# An antibody Fv against a Marvinvirus HNH nuclease domain-containing protein

The binder covers a surface made mostly of loops, with a short stretch of strand and some helical residues, where aromatic side chains mix with charged ones. This surface belongs to an HNH nuclease domain-containing protein from Marvinvirus, and the sequence shown may be one domain of it.

Target: MNEQRCTVLVRRRAGSLDPGLDEHSEYLPCEVCGKYAKNLERHHRQFRSRGGLWVPSNILLLCPVCHLSATEEREWTREYGMNVSERQVPEEVPVKLWHEPRMVCLHDDGSFTPAIL

Starting Fv: VH: EVQLLESGGGLVQPGGSLRLSCAASGFSLIVISDSWVRQAPGKGLEWVSSIYIGSGSTYYADSVKGRFTISRDNSKNTLYLQMNSLRAEDTAVYYCARETVAYDENGKFNQVWGQGTTVTVSS VL: QAVLTQPASLSASPGASASLTCTLRSGISISPPIVYWYQQKPGSPPQYLLRYLPEFFKQQGSGVPSRFSGSKDASANAGILLISGLQSEDEADYYCMIESSAGQVFGGGTKLTVL

Predicted starting complex, target first:
């Protein structure tokens, strides 16, 4: 999947809580902390240096604070599923979204489903 | 600012039913979840039920599963709690609470609580 | 099933600091990264104070003073509410809460007395 198509799906997922938002909206929420911003960054859960791809299951839309924390691989970011090792499959690693009490698995069609623990 | 006002409490016999309402005002905020939390006289806070806006998923404390139903009417911006098969241990002040994020570049998280409505289950 | 344990009471002097703990019970598999804190004064509803993630810092509720702060003690599996510069109006009940896949869990509350 190319970067542009992946970005469309990820932005659509990020805005899915509010039916008035879409992939073109100026402000969208950070997928982890829920802070609305226009300077959101696309984070590779499995880093590009570790073979991470441009696919919705591997990409989170994050504010700069959350993105820096995930890039630094802080302990809480692993607990949130924001980091995926090269041995893991991003779609199989649960992530904690700001608006869901259950951790979810992200899918490459831009959807997500509750994770089974 | 979001303001929440509960209603529908009262005195009811064991086995009876009540429907609580929580009217919300304020539209400039994105709602994450709505919850019911209760507090028995002289006791701590006890979560009762929540509804999450994104998934539409509902959750219940084990003590109320099968007896209570949480719902929302988006057109009226109102949260409900239908309480059936009431027991003496359901006697409490019932609060509604709303998690929100401001729709602006600050994106501030907040949680607002109502003043509560009293449910008394007694013969 | 998650269980949050708080001391029933705590006393501290005006101007001092109070450290309120919220311990997740050993043997419970829930390890939530966000701890929520609430204040409740007699006759009033609870008020949201803050929630804590180390890298988010804290997300204060509206009108909550900066002398309220959150932290986490990983070795004790506990959340901490720190209130510095204690004032008489800080005398209240304090509750912690976490969200889990099964719902919300409140601690039993701590009654803070400012002497």
């Amino acid at each position: 999947m190319n970067e542009q198509r992946c970005t469309v799906l990820v932005r659509r997922r990020a805005g899915s809580l509010d039916p008035g938002l879409d992939e073109h909206s100026e402000y969208l929420p950070c997928e982890v902390c829920g802070k609305y911003a226009k300077n959101l960054e696309r984070h590779h859960r499995q880093f590009r240096s570790r073979g991470g791809l441009w696919v919705p299951s591997n990409i989170l839309l994050l504010c700069p604070v959350c993105h820096l924390s995930a890039t630094e691989e802080r302990e809480w970011t692993r607990e949130y599923g924001m980091n995926v090792s090269e041995r893991q499959v991003p779609e199989e690693v649960p992530v904690k979204l700001w608006h869901e009490p259950r951790m979810v698995c992200l899918h490459d069609d831009g959807s997500f489903t509750p994770a089974i623990l | 600012e979001v303001q929440l006002l509960e209603s529908g409490g009262g005195l009811v016999q064991p086995g009876g039913s009540l429907r609580l309402s929580c009217a919300a005002s304020g539209f400039s905020l994105i709602v994450i979840s709505d919850s019911w939390v209760r507090q028995a006289p002289g006791k701590g806070l006890e979560w009762v039920s929540s509804i999450y806006i994104g998934s539409g998923s509902t959750y219940y404390a084990d003590s109320v599963k099968g007896r209570f139903t949480i719902s929302r009417d988006n057109s009226k911006n109102t949260l409900y709690l239908q309480m059936n098969s009431l027991r003496a241990e359901d006697t409490a002040v019932y609060y509604c609470a709303r998690e929100t994020v401001a729709y602006d570049e600050n994106g501030k998280f907040n949680q607002v609580w109502g003043q509560g409505t009293t449910v008394t289950v007694s013969s | 099933q998650a269980v949050l344990t708080q001391p029933a009471s705590l006393s501290a002097s005006p101007g001092a600091s109070a450290s309120l703990t919220c311990t997740l019970r050993s043997g419970i598999s829930i390890s939530p990264p966000i701890v929520y804190w609430y204040q409740q004064k007699p006759g009033s509803p609870p008020q949201y104070l803050l929630r804590y993630l180390p890298e988010f810092f804290k997300q204060q509720g509206s009108g909550v003073p900066s002398r309220f702060s959150g932290s986490k003690d990983a070795s004790a599996n506990a959340g901490i509410l720190l209130i510095s510069g204690l004032q008489s109006e800080d005398e209240a009940d304090y509750y912690c809460m976490i969200e889990s896949s099964a719902g919300q869990v409140f601690g039993g509350g701590t009654k803070l007395t400012v002497l």

Every structure and every effect on binding described here comes from computation, not experiment. Numbering is sequential along each chain and follows no antibody scheme. Binder residues are marked heavy or light, and each trial is compared with the template, the best design so far.

## The heavy-chain loops

Q: Trial 1 combines heavy I30F in CDR-H1 with light S101V in CDR-L3. What happens?

A: The pair is predicted to weaken binding. Heavy I30 rests against target L17, D18 and Y36, while light S101 only grazes target R102 and L117. The variant cannot be placed on the target with confidence, so no new contacts explain the loss.

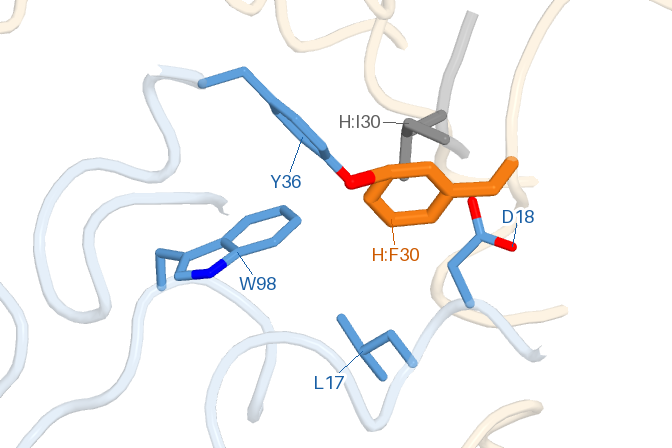
Heavy I30F beside target L17, D18, Y36 and W98, with the old side chain gray, the new one orange and target residues blue. Dashes in these pictures mark polar contacts in a single prediction; a bond that most other predictions lack is treated as absent in the text.

Q: How do heavy I53L and S55N, both in CDR-H2, fare in trial 2?

A: They are predicted to impair binding. In the template, heavy I53 lies against target L17, and heavy S55 hydrogen-bonds to target E100 through both backbone and side chain. The changes are chemically mild, but the variant has no reliable pose, and neither can be blamed alone.

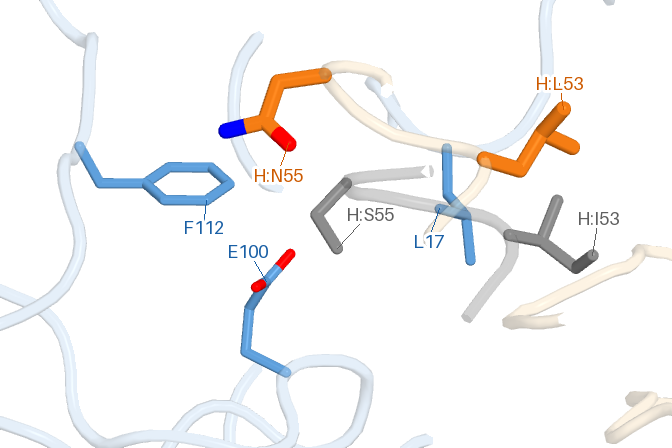
Heavy S55N and I53L with target L17, E100 and F112.

Q: Trial 3 pairs heavy I30V with heavy Y103R in CDR-H3. What is the effect?

A: This design is predicted to bind better and becomes the template. The smaller heavy V30 keeps target L17 and D18 but lets go of Y36. Heavy Y103 touches target L21 and Y36, whereas the arginine lies against Y36 and D18 and forms a salt bridge with the latter. Pairing opposite charges plausibly helps, though neither change is tested alone.

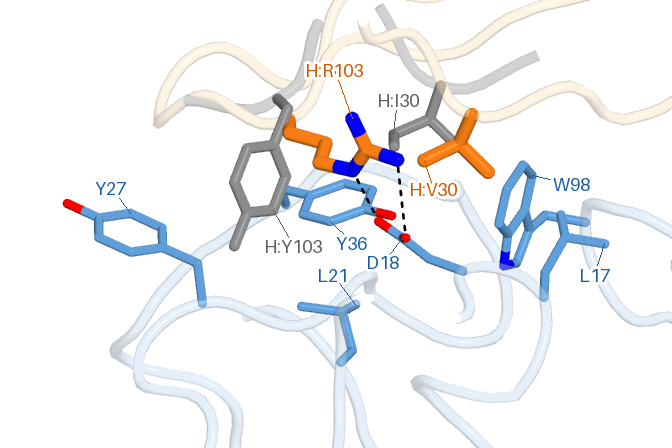
Heavy I30V and Y103R among target L17, D18, L21, Y27, Y36 and W98.

Q: What does heavy D104M, in CDR-H3, do in trial 4?

A: It is predicted to strengthen binding greatly and is carried forward. The aspartate only brushes target Y36, and the methionine has no stable target contact. Nearby, however, heavy N106 gains a backbone-to-backbone hydrogen bond with Y36 on the target's strand, while heavy E105 leaves target Y27. The benefit may be indirect, arising from how the loop settles or from the removal of a negative charge.

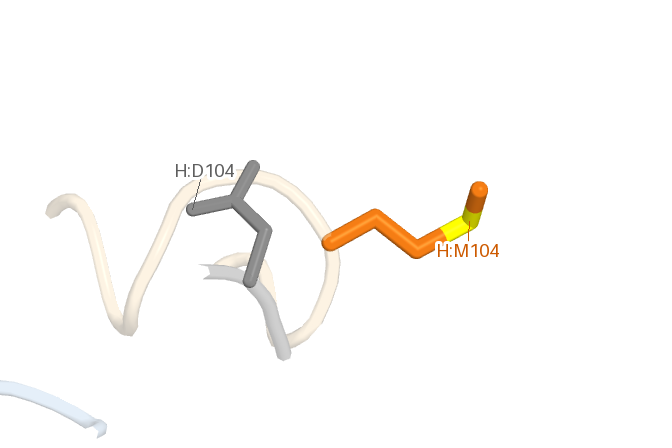
Heavy D104M, with no target residue near enough to draw.

Q: Trial 5 brings together heavy G54S in CDR-H2, heavy V101M in CDR-H3 and light F57L in CDR-L2. What follows?

A: The combination is predicted to be deleterious. Heavy G54 skims target L17 and E100, while the serine hydrogen-bonds to H99 and E100. Heavy M101 adds target G34 to the valine's contact with W98, and light residue 57 moves from target C33 to C66. These added contacts do not explain the loss.

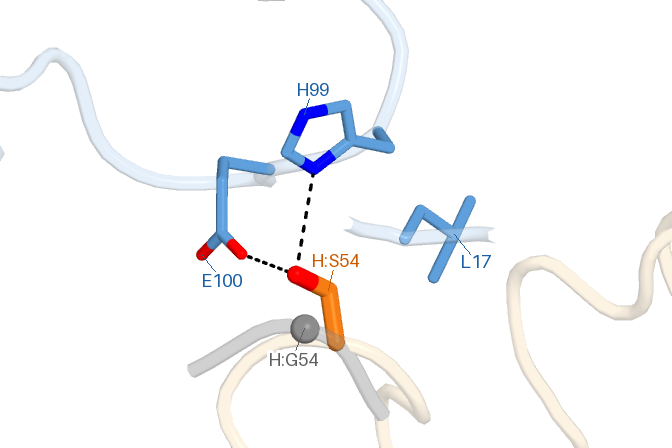
Heavy G54S near target L17, H99 and E100.

Q: What about heavy V101M alone, in trial 6?

A: The variant is predicted to bind worse. Methionine keeps target W98 and also reaches G34 and Y36, and heavy E105 returns to target Y27 with a hydrogen bond. Fitting a longer, more flexible side chain into this template may carry a cost that the contacts do not reveal.

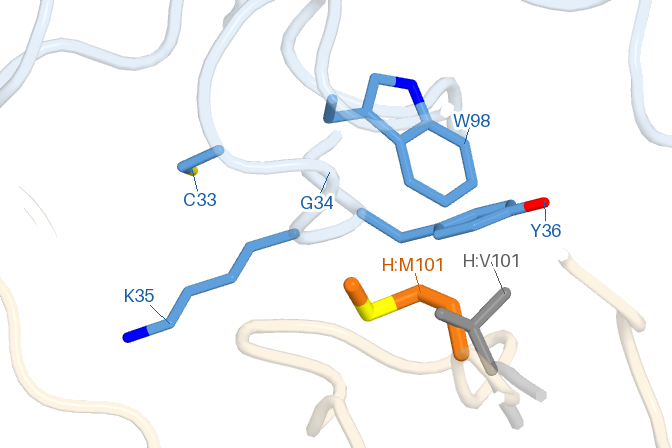
Heavy V101M with target C33, G34, K35, Y36 and W98.

## The light chain and the target's helical residues

Q: Trial 7 makes the change light P54T in CDR-L2. How does it compare?

A: It is predicted to be neutral, so the template stays. The proline has no lasting target contact, whereas the threonine meets target W76. The pose shifts and CDR-H3 gains contacts, but light F56 loses W76, so gains and losses may cancel.

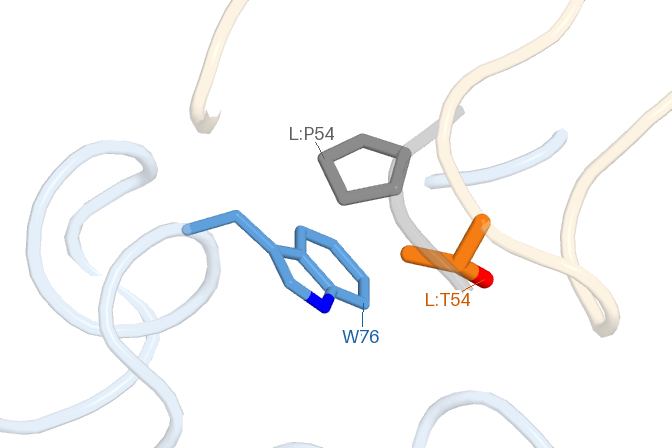
Light P54T beside target W76, with the old binder laid onto the new pose.

Q: What comes of light P32V, in CDR-L1, in trial 8?

A: Predicted binding is essentially unchanged. Like proline, valine sits against target E79 and Y80 and hydrogen-bonds to Y80 through its backbone. The proline ring appears dispensable.

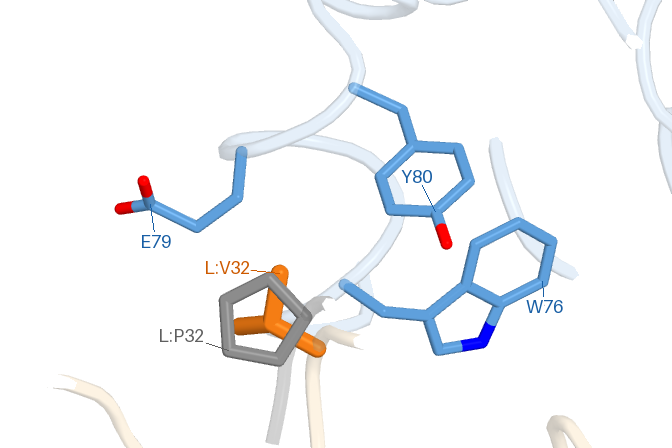
Light P32V with target W76, E79 and Y80.

Q: Trial 9 combines the reversal heavy M104D with light I34W in CDR-L1. What is the result?

A: Together they are predicted to impair binding severely. Light I34 scarcely reaches target Y80, while the bulky tryptophan meets target C33, and light F56 loses target W76. Heavy D104 grazes target Y27 and Y36, heavy E105 regains Y27, and heavy N106 loses its backbone bond to Y36. This mirrors trial 4 and suggests a cost from the aspartate, although the tryptophan may contribute.

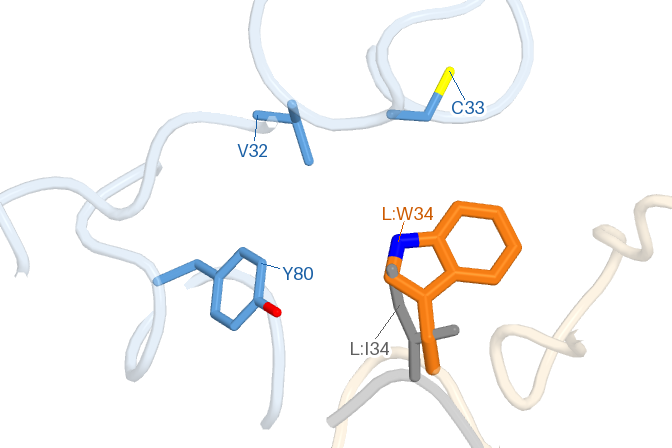
Light I34W near target V32, C33 and Y80, with the old binder laid onto the new pose.

Q: How does light P32T fare in trial 10?

A: The change is predicted to be neutral. Threonine preserves the contacts with target E79 and Y80, including the backbone hydrogen bond. A bond made by the main chain may be why proline, valine and threonine serve about equally.

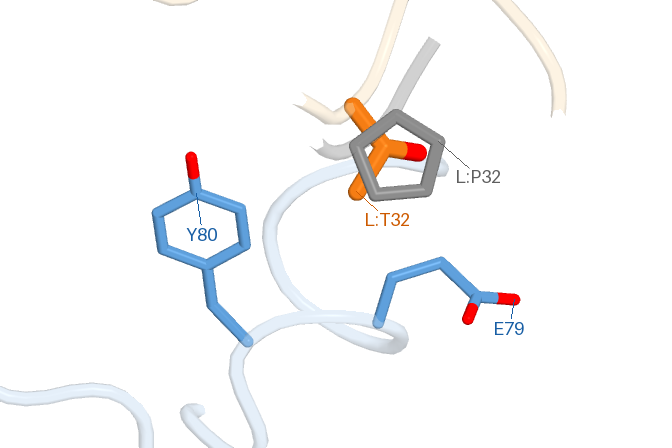
Light P32T beside target E79 and Y80.

## Around the target's L17 and E100 loops

Q: Trial 11 introduces heavy S55H. What does it do?

A: Histidine is predicted to weaken binding. It keeps the backbone bond to target E100, leans on target F112 and hydrogen-bonds to that residue's backbone, but the serine's side-chain bond to E100 is gone. A small hydroxyl seems to suit this carboxylate, a reading consistent with trial 2, which includes asparagine here.

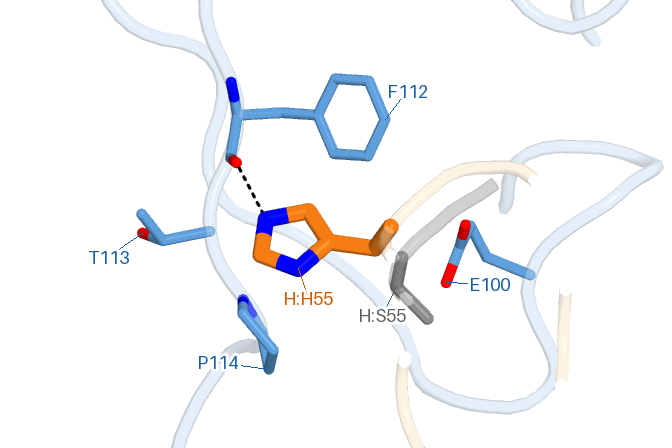
Heavy S55H with target E100, F112, T113 and P114.

Q: What is the effect of light S100H, in CDR-L3, in trial 12?

A: The variant is predicted to bind about as well as the template. The serine's faint contact with target P101 disappears, and the histidine finds no steady partner, although light A102 now touches target R102. The position seems peripheral.

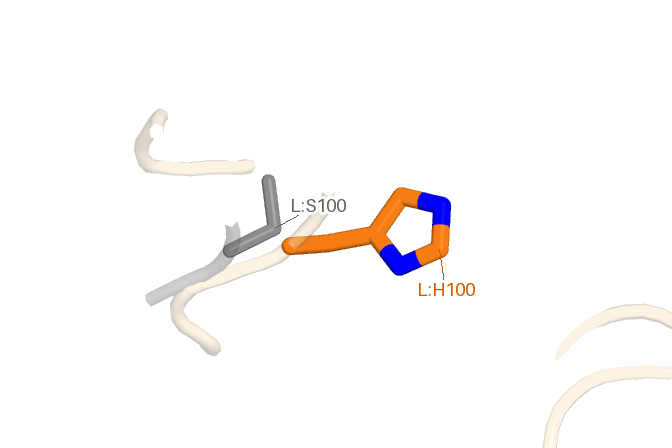
Light S100H, with no target residue near enough to draw.

Q: Trial 13 joins heavy I53R to heavy M104D. What happens?

A: The pair is predicted to be deleterious. Arginine lies against target L17 as isoleucine does, but gains no salt bridge. Heavy D104 brushes target Y36, heavy F109 gains target W98, and heavy N106 again loses its bond to Y36. Either that loss or a charge beside leucine could be responsible.

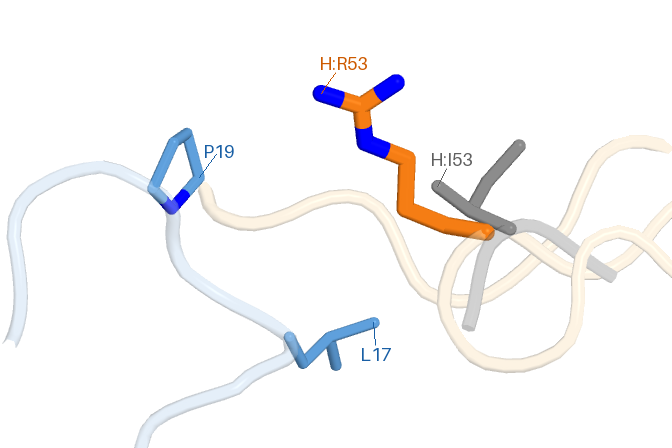
Heavy I53R near target L17 and P19.

Q: How do heavy G54S and light F57L fare as a pair, in trial 14?

A: They are predicted to impair binding. The serine rests on target L17, which the glycine only skims, and the leucine keeps the phenylalanine's contact with target C33. Losing glycine's flexibility or the broad aromatic ring might matter, but the contacts do not settle it.

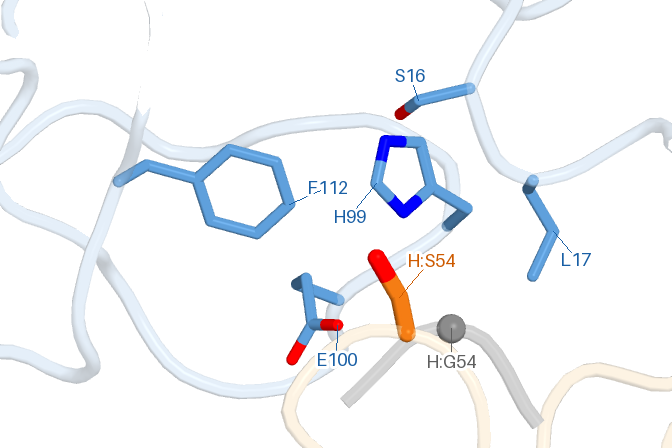
Heavy G54S among target S16, L17, H99, E100 and F112.

## Across the heavy and light contact surfaces

Q: Trial 15 tests light I34M. What follows?

A: No real difference in binding is predicted. Isoleucine makes only glancing contact with target Y80, and methionine holds no target contact, so there is apparently little to lose.

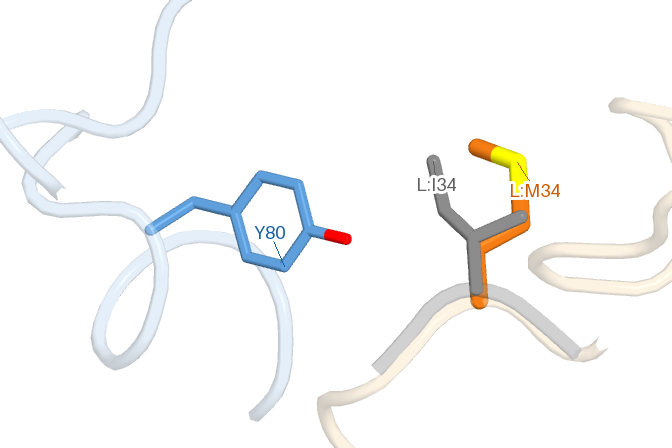
Light I34M beside target Y80.

Q: Trial 16 combines heavy V101M and Q111T, both in CDR-H3, with light P54T. What is the result?

A: The trio is predicted to improve binding and becomes the template. The pose shifts, heavy M101 adds target G34 and Y36 to W98, and light T54 meets target W76 as light F56 leaves it. Heavy V30 gains target Y36, and heavy E105 lies against target Y27 and hydrogen-bonds to it. Neither residue at heavy 111 has a steady target contact.

Alone, heavy V101M is predicted to be deleterious and light P54T neutral. The changes may therefore depend on one another, or heavy Q111T, never tested alone, may help indirectly.

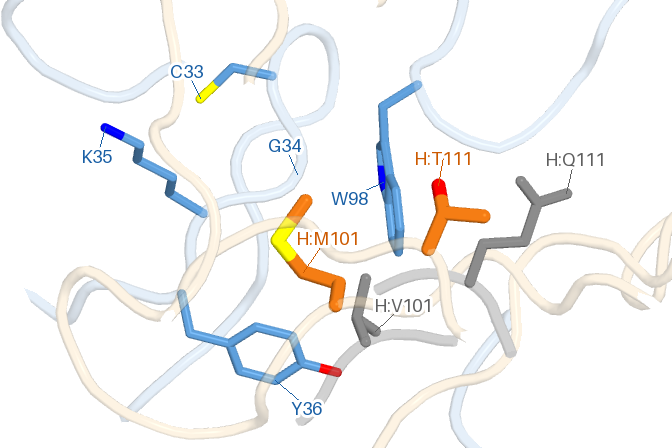
Heavy V101M and Q111T with target C33, G34, K35, Y36 and W98.

Q: What do heavy G54S and M104D do to this template in trial 17?

A: They are predicted to be neutral and are not kept. The serine touches target L17 and H99 and hydrogen-bonds to H99, which heavy I32 no longer contacts. Both methionine and aspartate graze target Y36, but heavy N106 loses its backbone bond. The serine's new bond may compensate, or this pose may depend less on heavy N106.

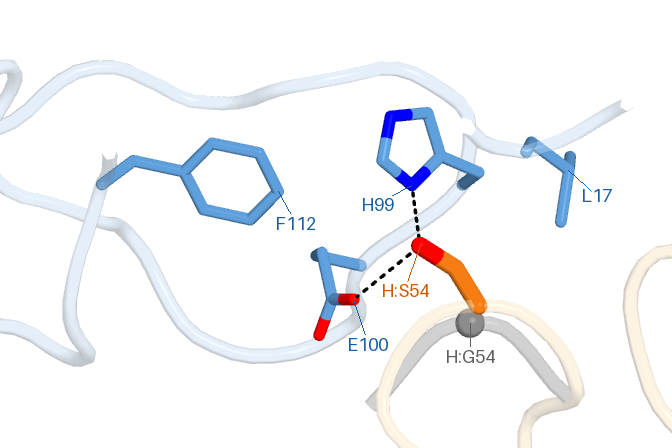
Heavy G54S with target L17, H99, E100 and F112.

## The whole interface

The best design is that of trial 16, carrying heavy I30V, V101M, Y103R, D104M and Q111T with light P54T. It is predicted to bind far better than the starting Fv, and its interface is modelled with confidence.

Final Fv: VH: EVQLLESGGGLVQPGGSLRLSCAASGFSLVVISDSWVRQAPGKGLEWVSSIYIGSGSTYYADSVKGRFTISRDNSKNTLYLQMNSLRAEDTAVYYCARETMARMENGKFNTVWGQGTTVTVSS VL: QAVLTQPASLSASPGASASLTCTLRSGISISPPIVYWYQQKPGSPPQYLLRYLTEFFKQQGSGVPSRFSGSKDASANAGILLISGLQSEDEADYYCMIESSAGQVFGGGTKLTVL

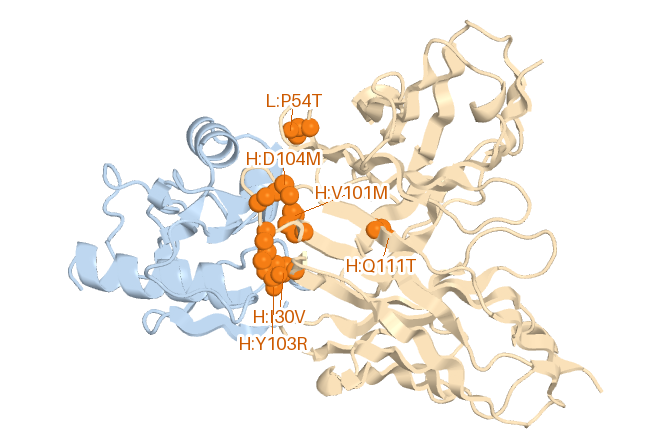
The final complex, with the target pale blue, the binder pale orange and side chains that differ from the start as orange spheres.

The predictions favor a CDR-H3 that lies along target Y36, with a backbone bond from heavy N106, a positive side chain at heavy 103 facing target D18, and methionine over aspartate at heavy 104, the clearest single gain. Heavy 101 suits a hydrophobic side chain against target W98, with methionine favored only alongside heavy T111 and light T54.

Around this center, they favor a compact aliphatic residue at heavy 30 against target L17 and a small hydroxyl at heavy 55 for target E100. Heavy I32 covers target W98 and H99, and heavy Y52 and Y59 cover target P101, though none is varied. Light L53, T54 and F57 gather around target W76, while light 32 accepts proline, valine or threonine beside target Y80.

The predictions disfavor histidine at heavy 55 and, less certainly because they appear only in combinations, bulky aromatics at heavy 30 or light 34, replacements for heavy I53, and leucine at light 57. Extra contacts alone are a poor guide to predicted binding on this surface.